# Side-chain replacements in a minibinder against LexA repressor

The target is LexA repressor.

Target sequence: MPKELTETQKKILDYLIERIKGKGIPPTLAEVAAHFGYRNRATVQQHLAAIEKKGYIRKNPKLARGIELTLEDKFFVPRPVLGEVAAGNPLIIYPDAIDTIELPTIARMPKDSFLLRVKGDSLKDAYIFSGDIVIVNPNLEPRNGQIVVAILDDAAVVKRFYKKRSQIELISENPEYEPIIIDKKYPSFKLVGIVVGVYRSMDASPFIPIQRRGKL

Starting binder sequence: MRMLWYKEEKETLEIYFGVRDDDGNYYEMVGRHGETEVRPARPVDVSDETIEQARQLFLDLQRRLQ

Folding the sequences together gives this model.
Amino acid sequence: MPKELTETQKKILDYLIERIKGKGIPPTLAEVAAHFGYRNRATVQQHLAAIEKKGYIRKNPKLARGIELTLEDKFFVPRPVLGEVAAGNPLIIYPDAIDTIELPTIARMPKDSFLLRVKGDSLKDAYIFSGDIVIVNPNLEPRNGQIVVAILDDAAVVKRFYKKRSQIELISENPEYEPIIIDKKYPSFKLVGIVVGVYRSMDASPFIPIQRRGKL
Amino acid sequence: MRMLWYKEEKETLEIYFGVRDDDGNYYEMVGRHGETEVRPARPVDVSDETIEQARQLFLDLQRRLQ
């Protein structure tokens, strides 16, 4: 049977999150006790042990400020965003990343894949919207129907890939756009990778706080 | 209940999504593009009411993706 936190334990966890994420300073046991008005340290230790056993925190007993949040480790992992993609603009990859996001651990990310942030609405025909994260796998040969990121004449495109006997066709979901035909004479085509997933965060904080959010 | 994130797998057509109920509980769910049913993505007990609320969010999401 999965164990939910008690109401008291939820309030304690919220306090830990606020201290660690909001102030950057994990509380001591004494600070937790003082905040909640507990005179008995054993009661606070019991609650923290239960919260730890349920996988929300880890305690290093050798440190006065040794409480760490482990919910992010269980459900989310930091991943670098290596650039932005906006159709019709140059694609620039930054080895030091432009951002780091918390990606859910259950969302598969193939080996050597990297993340790009979508800028603007020019990719709506591929059902990829501004602010989305695309997961790009550079190590696979595309199959027909897969969405690819490519560079044409120094400009990024995100289109469905179709390989024919004598040419590659890059096709938009929007029928108003003609297919882009690439034959062996096309001098400035570079395949960047296959879009294997699209991720959208609808919450500015992917961490799981117990307190309510004011954004949708 | 509200959706916190989703991730579409382009090869399998699976859509994973994270939700939070009004009490702050977090659930990860999975459905398939073009289908109406969802299930927990992790091996946890989830009430039928919670699954139904998540299913409605999934149907709303699919309308926006189509």

All structures and binding changes described here are computed predictions, not measurements.

## Glu8 to Leu and His33 to Leu

The starting design is the first reference. Its Glu8, in strand 1, forms a backbone hydrogen bond with target Val198, while its loop residue His33 has no lasting contact. With both replaced by leucine, predicted binding improves, and this design becomes the reference.

Both leucines rest against target Tyr127, and the backbone bond remains. Binder Lys10 also gains contact with target Val198, and binder Leu65 with target Phe129. Covering an aromatic ring with nonpolar side chains probably helps, although neither replacement can be credited alone.

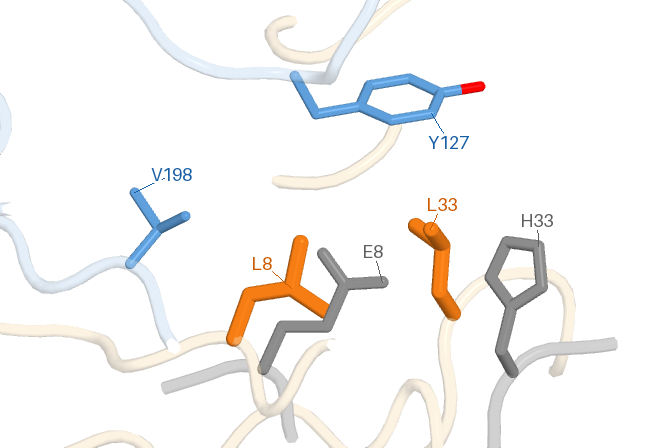
Glu8 to Leu and His33 to Leu, with old side chains in gray, new ones in orange, and target Tyr127 and Val198 in blue. Each close-up shows one of several predicted models, with close polar atoms joined by dashes; some don't hold up in repeat predictions, and the text doesn't count them.

## Tyr26 to Phe

Binder Tyr26, in strand 3, lies against target Phe75 and Phe76. The design with phenylalanine here is predicted to bind more weakly than the reference, so tyrosine stays.

The new ring touches target Phe75 but no longer Phe76. Since only a hydroxyl has been removed, that group may help seat the ring against this aromatic patch.

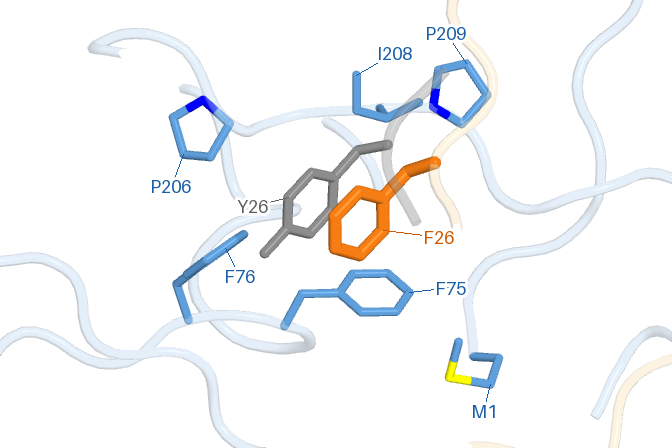
Tyr26 to Phe, shown with target Phe75, Phe76, Ile208 and their neighbors.

## Tyr6 to Phe

In strand 1, binder Tyr6 pairs its backbone with target Arg200 and leans on both Arg200 and Met202. With phenylalanine introduced, the modelled affinity falls sharply, and the reference stands.

Phe6 keeps those contacts, while binder Lys10 loses its contact with target Val198. The hydroxyl appears to matter, but the contacts do not explain so large a drop.

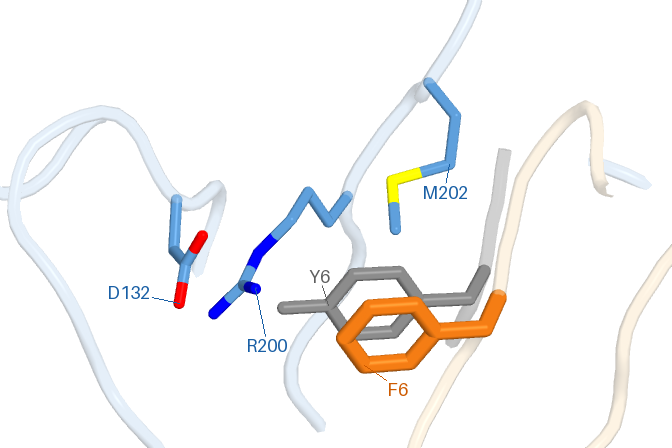
Tyr6 to Phe beside target Asp132, Arg200 and Met202.

## Leu4 to Val and Tyr26 to Phe

Binder Leu4, early in strand 1, bonds to the backbone of target Met202 and touches target Pro206. Binder Tyr26 meets target Phe75 and Phe76. Replacing them with valine and phenylalanine, respectively, seems to hurt predicted binding, and neither is kept.

Val4 pairs with the backbone of target Met202 and Asp203 and leans on Asp203, but Phe26 has no stable contact. Tyr26 to Phe is unfavorable alone and could account for the loss, leaving the effect of valine unknown.

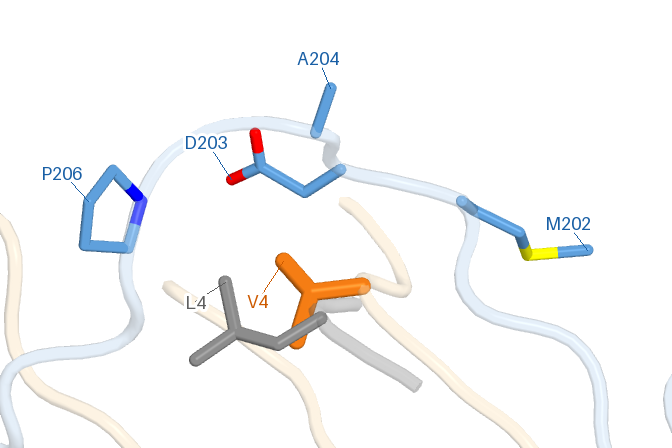
Leu4 to Val among target Met202, Asp203, Ala204 and Pro206.

## Trp5 to Phe and Glu9 to Asn

Both positions belong to binder strand 1. Trp5 nestles among target Phe76, Pro104, Ile106 and Tyr199, whereas Glu9 only grazes target Arg108 and Val196. With phenylalanine at 5 and asparagine at 9, predicted binding worsens greatly, and the reference is retained.

This design cannot be placed reliably on the target, so its contacts are unknown. A smaller ring may underfill the space that tryptophan occupies, but the asparagine could also contribute.

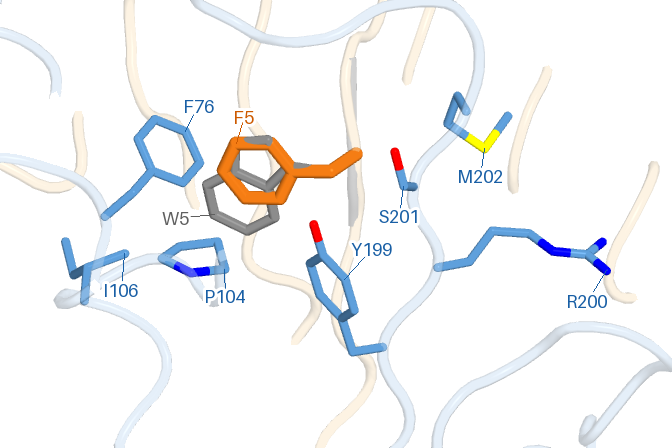
Trp5 to Phe, with the variant laid onto the earlier design's pose, near target Phe76, Pro104, Ile106 and Tyr199.

## Tyr26 to Leu

Here binder Tyr26, the partner of target Phe75 and Phe76, becomes leucine. This design is expected to bind far more weakly than the reference and is set aside.

No dependable bound arrangement emerges. Taken with the phenylalanine result, this suggests that hydrophobicity is not enough: the position seems to benefit from both a flat ring and its hydroxyl.

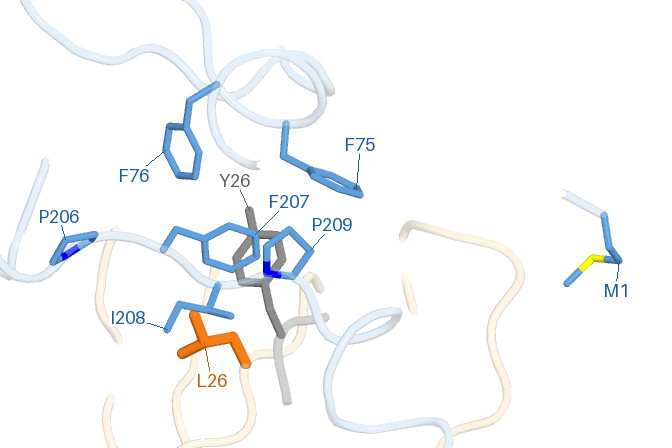
Tyr26 to Leu, with target residues including Phe75, Phe76, Phe207 and Ile208.

## Lys10 to Leu

Binder Lys10 sits in a loop, lying along target Val196, Gly197 and Val198. It pairs its backbone with Val196 and also hydrogen-bonds to the backbone of target Ala126. With leucine introduced, the computed affinity rises, and this design becomes the reference.

Leu10 gives up the bond to target Ala126, keeps the other contacts and reaches target Val195. A branched hydrocarbon probably suits this valine-rich surface better than lysine, whose charge is costly to withdraw from water.

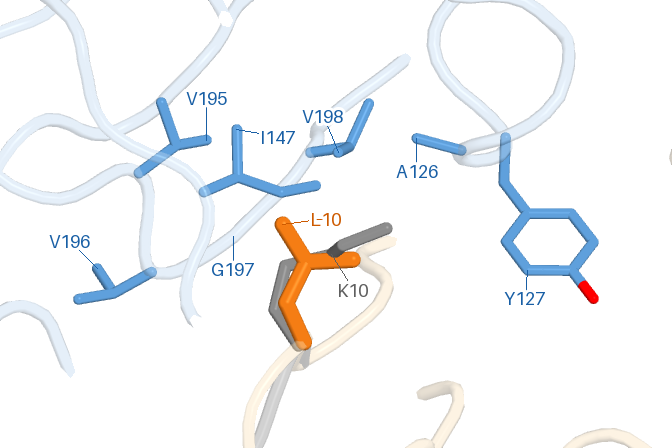
Lys10 to Leu beside target Ala126 and the stretch from Val195 to Val198.

## Glu28 to Phe and Val44 to Phe

Binder Glu28, in strand 3, contacts target Phe75 and Ile106, while binder Val44, in a loop, just brushes target Pro2. Phenylalanine at both positions seems to hurt predicted binding badly, so the reference is unchanged.

Phe28 touches target Ile106 and Phe44 meets target Arg58, but the whole binder shifts. Its Tyr26 leaves target Phe75, and its Arg42 loses a hydrogen bond to target Thr105. The added bulk may displace useful contacts, although the effects of the two rings cannot be separated.

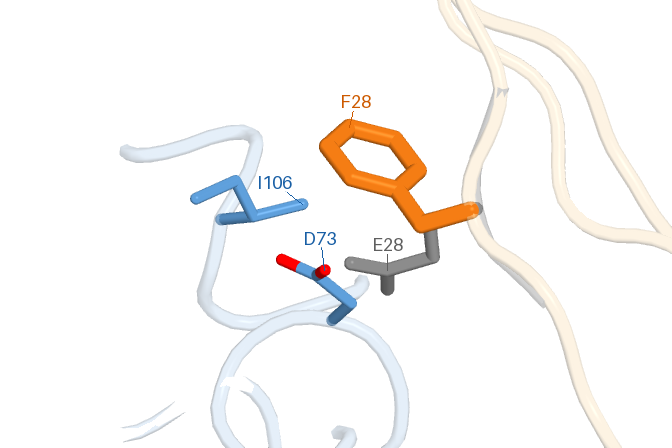
Glu28 to Phe near target Asp73 and Ile106, with the old binder laid onto the new pose.

## Glu9 to Gln and Arg42 to Met

Binder Glu9 skims target Ala107, Arg108 and Val196. The binder's loop residue Arg42 rests on target Phe75 and Ile106 and hydrogen-bonds to Thr105. With glutamine at 9 and methionine at 42, modelled binding worsens markedly, and both are dropped.

Gln9 only grazes target Val196, and Met42 scarcely reaches target Phe75 and Ile106. Methionine lacks arginine's hydrogen-bond donors, which plausibly explains part of the loss, but removing the charge at position 9 may matter too.

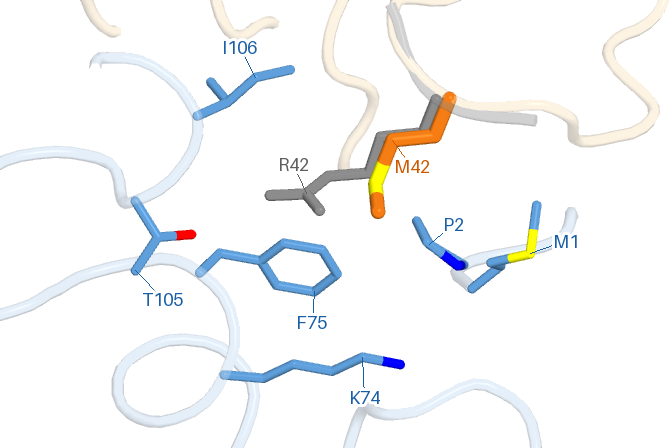
Arg42 to Met, with target residues including Lys74, Phe75, Thr105 and Ile106.

## Tyr6 to His

Binder Tyr6, which lies against target Arg200 and Met202, now becomes histidine. This design is predicted to bind much more weakly than the reference, which keeps its tyrosine.

His6 preserves those contacts and the backbone pairing, and even adds a hydrogen bond to target Arg200. Elsewhere, binder Leu65 gains contact with target Tyr127, and binder Leu4 loses its backbone bond to target Asp203. The contacts offer no clear explanation, but tyrosine may supply a combination of reach and polarity that both histidine and phenylalanine lack.

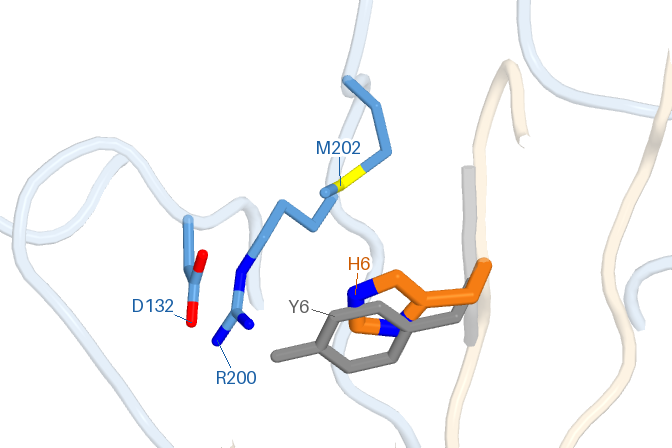
Tyr6 to His beside target Asp132, Arg200 and Met202.

## Asp45 to Pro

Binder Asp45 lies in a loop, without persistent target contact. With proline introduced, the predicted affinity holds about steady, and the reference keeps aspartate.

Pro45 touches target Pro2. That contact probably adds little because chain ends are often mobile.

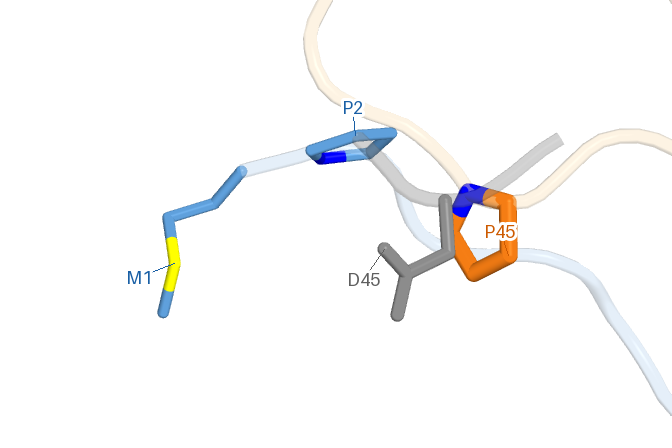
Asp45 to Pro near target Met1 and Pro2.

## Val46 to Met

Binder Val46, next along the loop, also has no regular partner on the target. Replacing it with methionine seems not to matter for predicted binding, so valine stays.

Met46 finds no lasting contact either, which suggests that the extra length falls outside the interface.

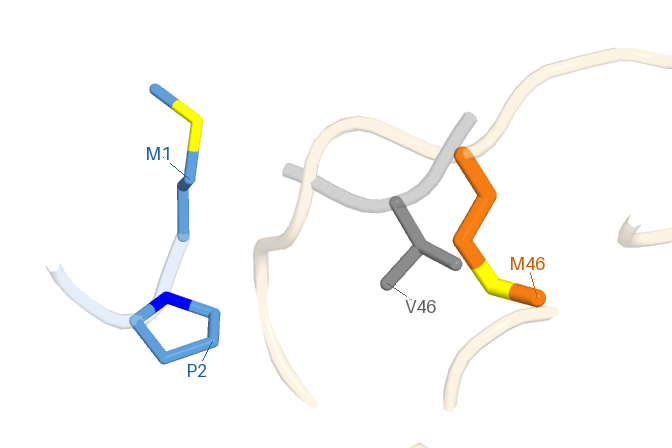
Val46 to Met, shown with target Met1 and Pro2.

## Arg64 to Lys

Arg64, in the binder's helix, lightly brushes target Phe129 and Met202. When it becomes lysine, computed binding roughly holds, and the reference stays as it is.

Lys64 still grazes target Phe129. Exchanging one flexible, positive side chain for another at the rim probably disturbs little.

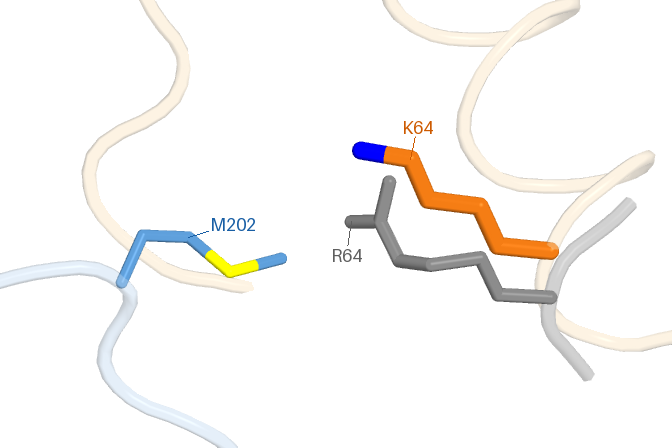
Arg64 to Lys near target Met202.

## Lys7 to Tyr

Binder Lys7, in strand 1, touches target Ala107 and Ile135 and hydrogen-bonds to the backbone of Arg108. The design with tyrosine here is predicted to bind more strongly than the reference and takes its place.

Tyr7 loses that hydrogen bond but keeps target Ala107 and Ile135 and extends across Gly197, Val198 and Tyr199. Binder Glu28 and Arg42 both lose contact with target Ile106. The ring's broad fit on a largely nonpolar surface probably outweighs these losses.

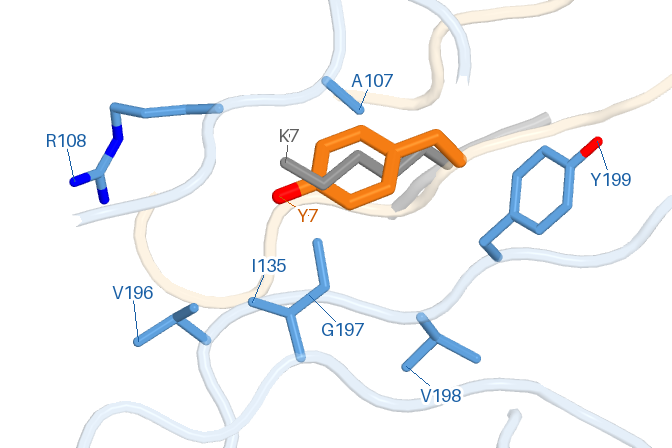
Lys7 to Tyr among target Ala107, Arg108, Ile135 and the stretch from Val196 to Tyr199.

## Tyr16 to Phe

Binder Tyr16, in strand 2, rests on target Ile106. With phenylalanine introduced, the expected affinity is about the same, and the replacement is not carried forward.

Phe16 makes the same contact, so the ring appears sufficient here, in contrast to binder positions 6 and 26.

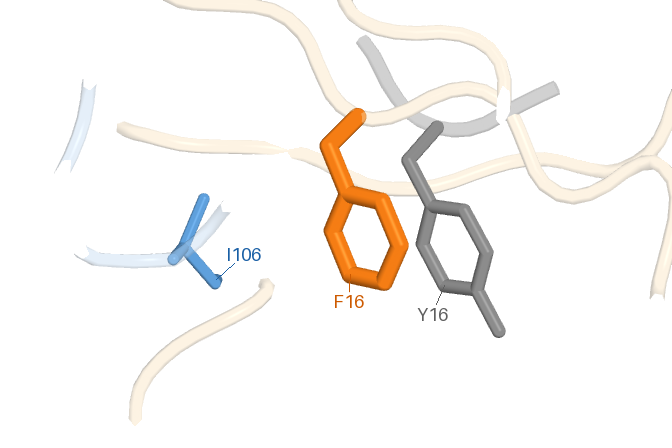
Tyr16 to Phe beside target Ile106.

## The final design and what the target favors

The best design carries Lys7 to Tyr, Glu8 to Leu, Lys10 to Leu and His33 to Leu. It is predicted to bind far better than the starting design, and its interface is modelled with confidence.

Final binder sequence: MRMLWYYLELETLEIYFGVRDDDGNYYEMVGRLGETEVRPARPVDVSDETIEQARQLFLDLQRRLQ

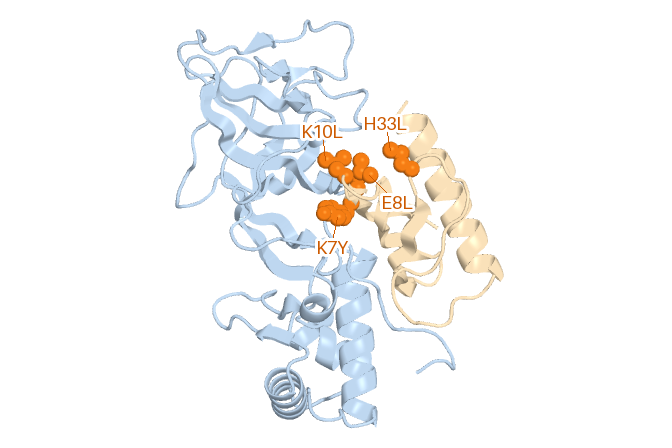
The whole final complex, with the target in pale blue, the binder in pale orange and side chains that differ from the start as orange spheres.

The predictions favor a binder whose backbone at positions 4, 6, 8 and 10 pairs with the target between Val196 and Asp203. Along this stretch, they prefer aromatic or nonpolar side chains to the original charged ones at three binder positions: tyrosine at 7 against target Ile135 and Tyr199, leucine at 10 on the target's valines, and leucine at 8, tested together with leucine at 33, against target Tyr127.

They also favor keeping binder Tyr6 against target Arg200 and Met202, and binder Tyr26 against target Phe75 and Phe76. The binder's large Trp5 and hydrogen-bonding Arg42 look worth preserving, although that evidence comes from paired replacements. Binder Glu11 forms a salt bridge with target Arg143, but its contribution is untested.

The changes to avoid are trimming the tyrosines at binder positions 6 and 26 and adding bulky rings at 28 and 44 together. The replacements tried at 16, 45, 46 and 64 make little difference to predicted binding.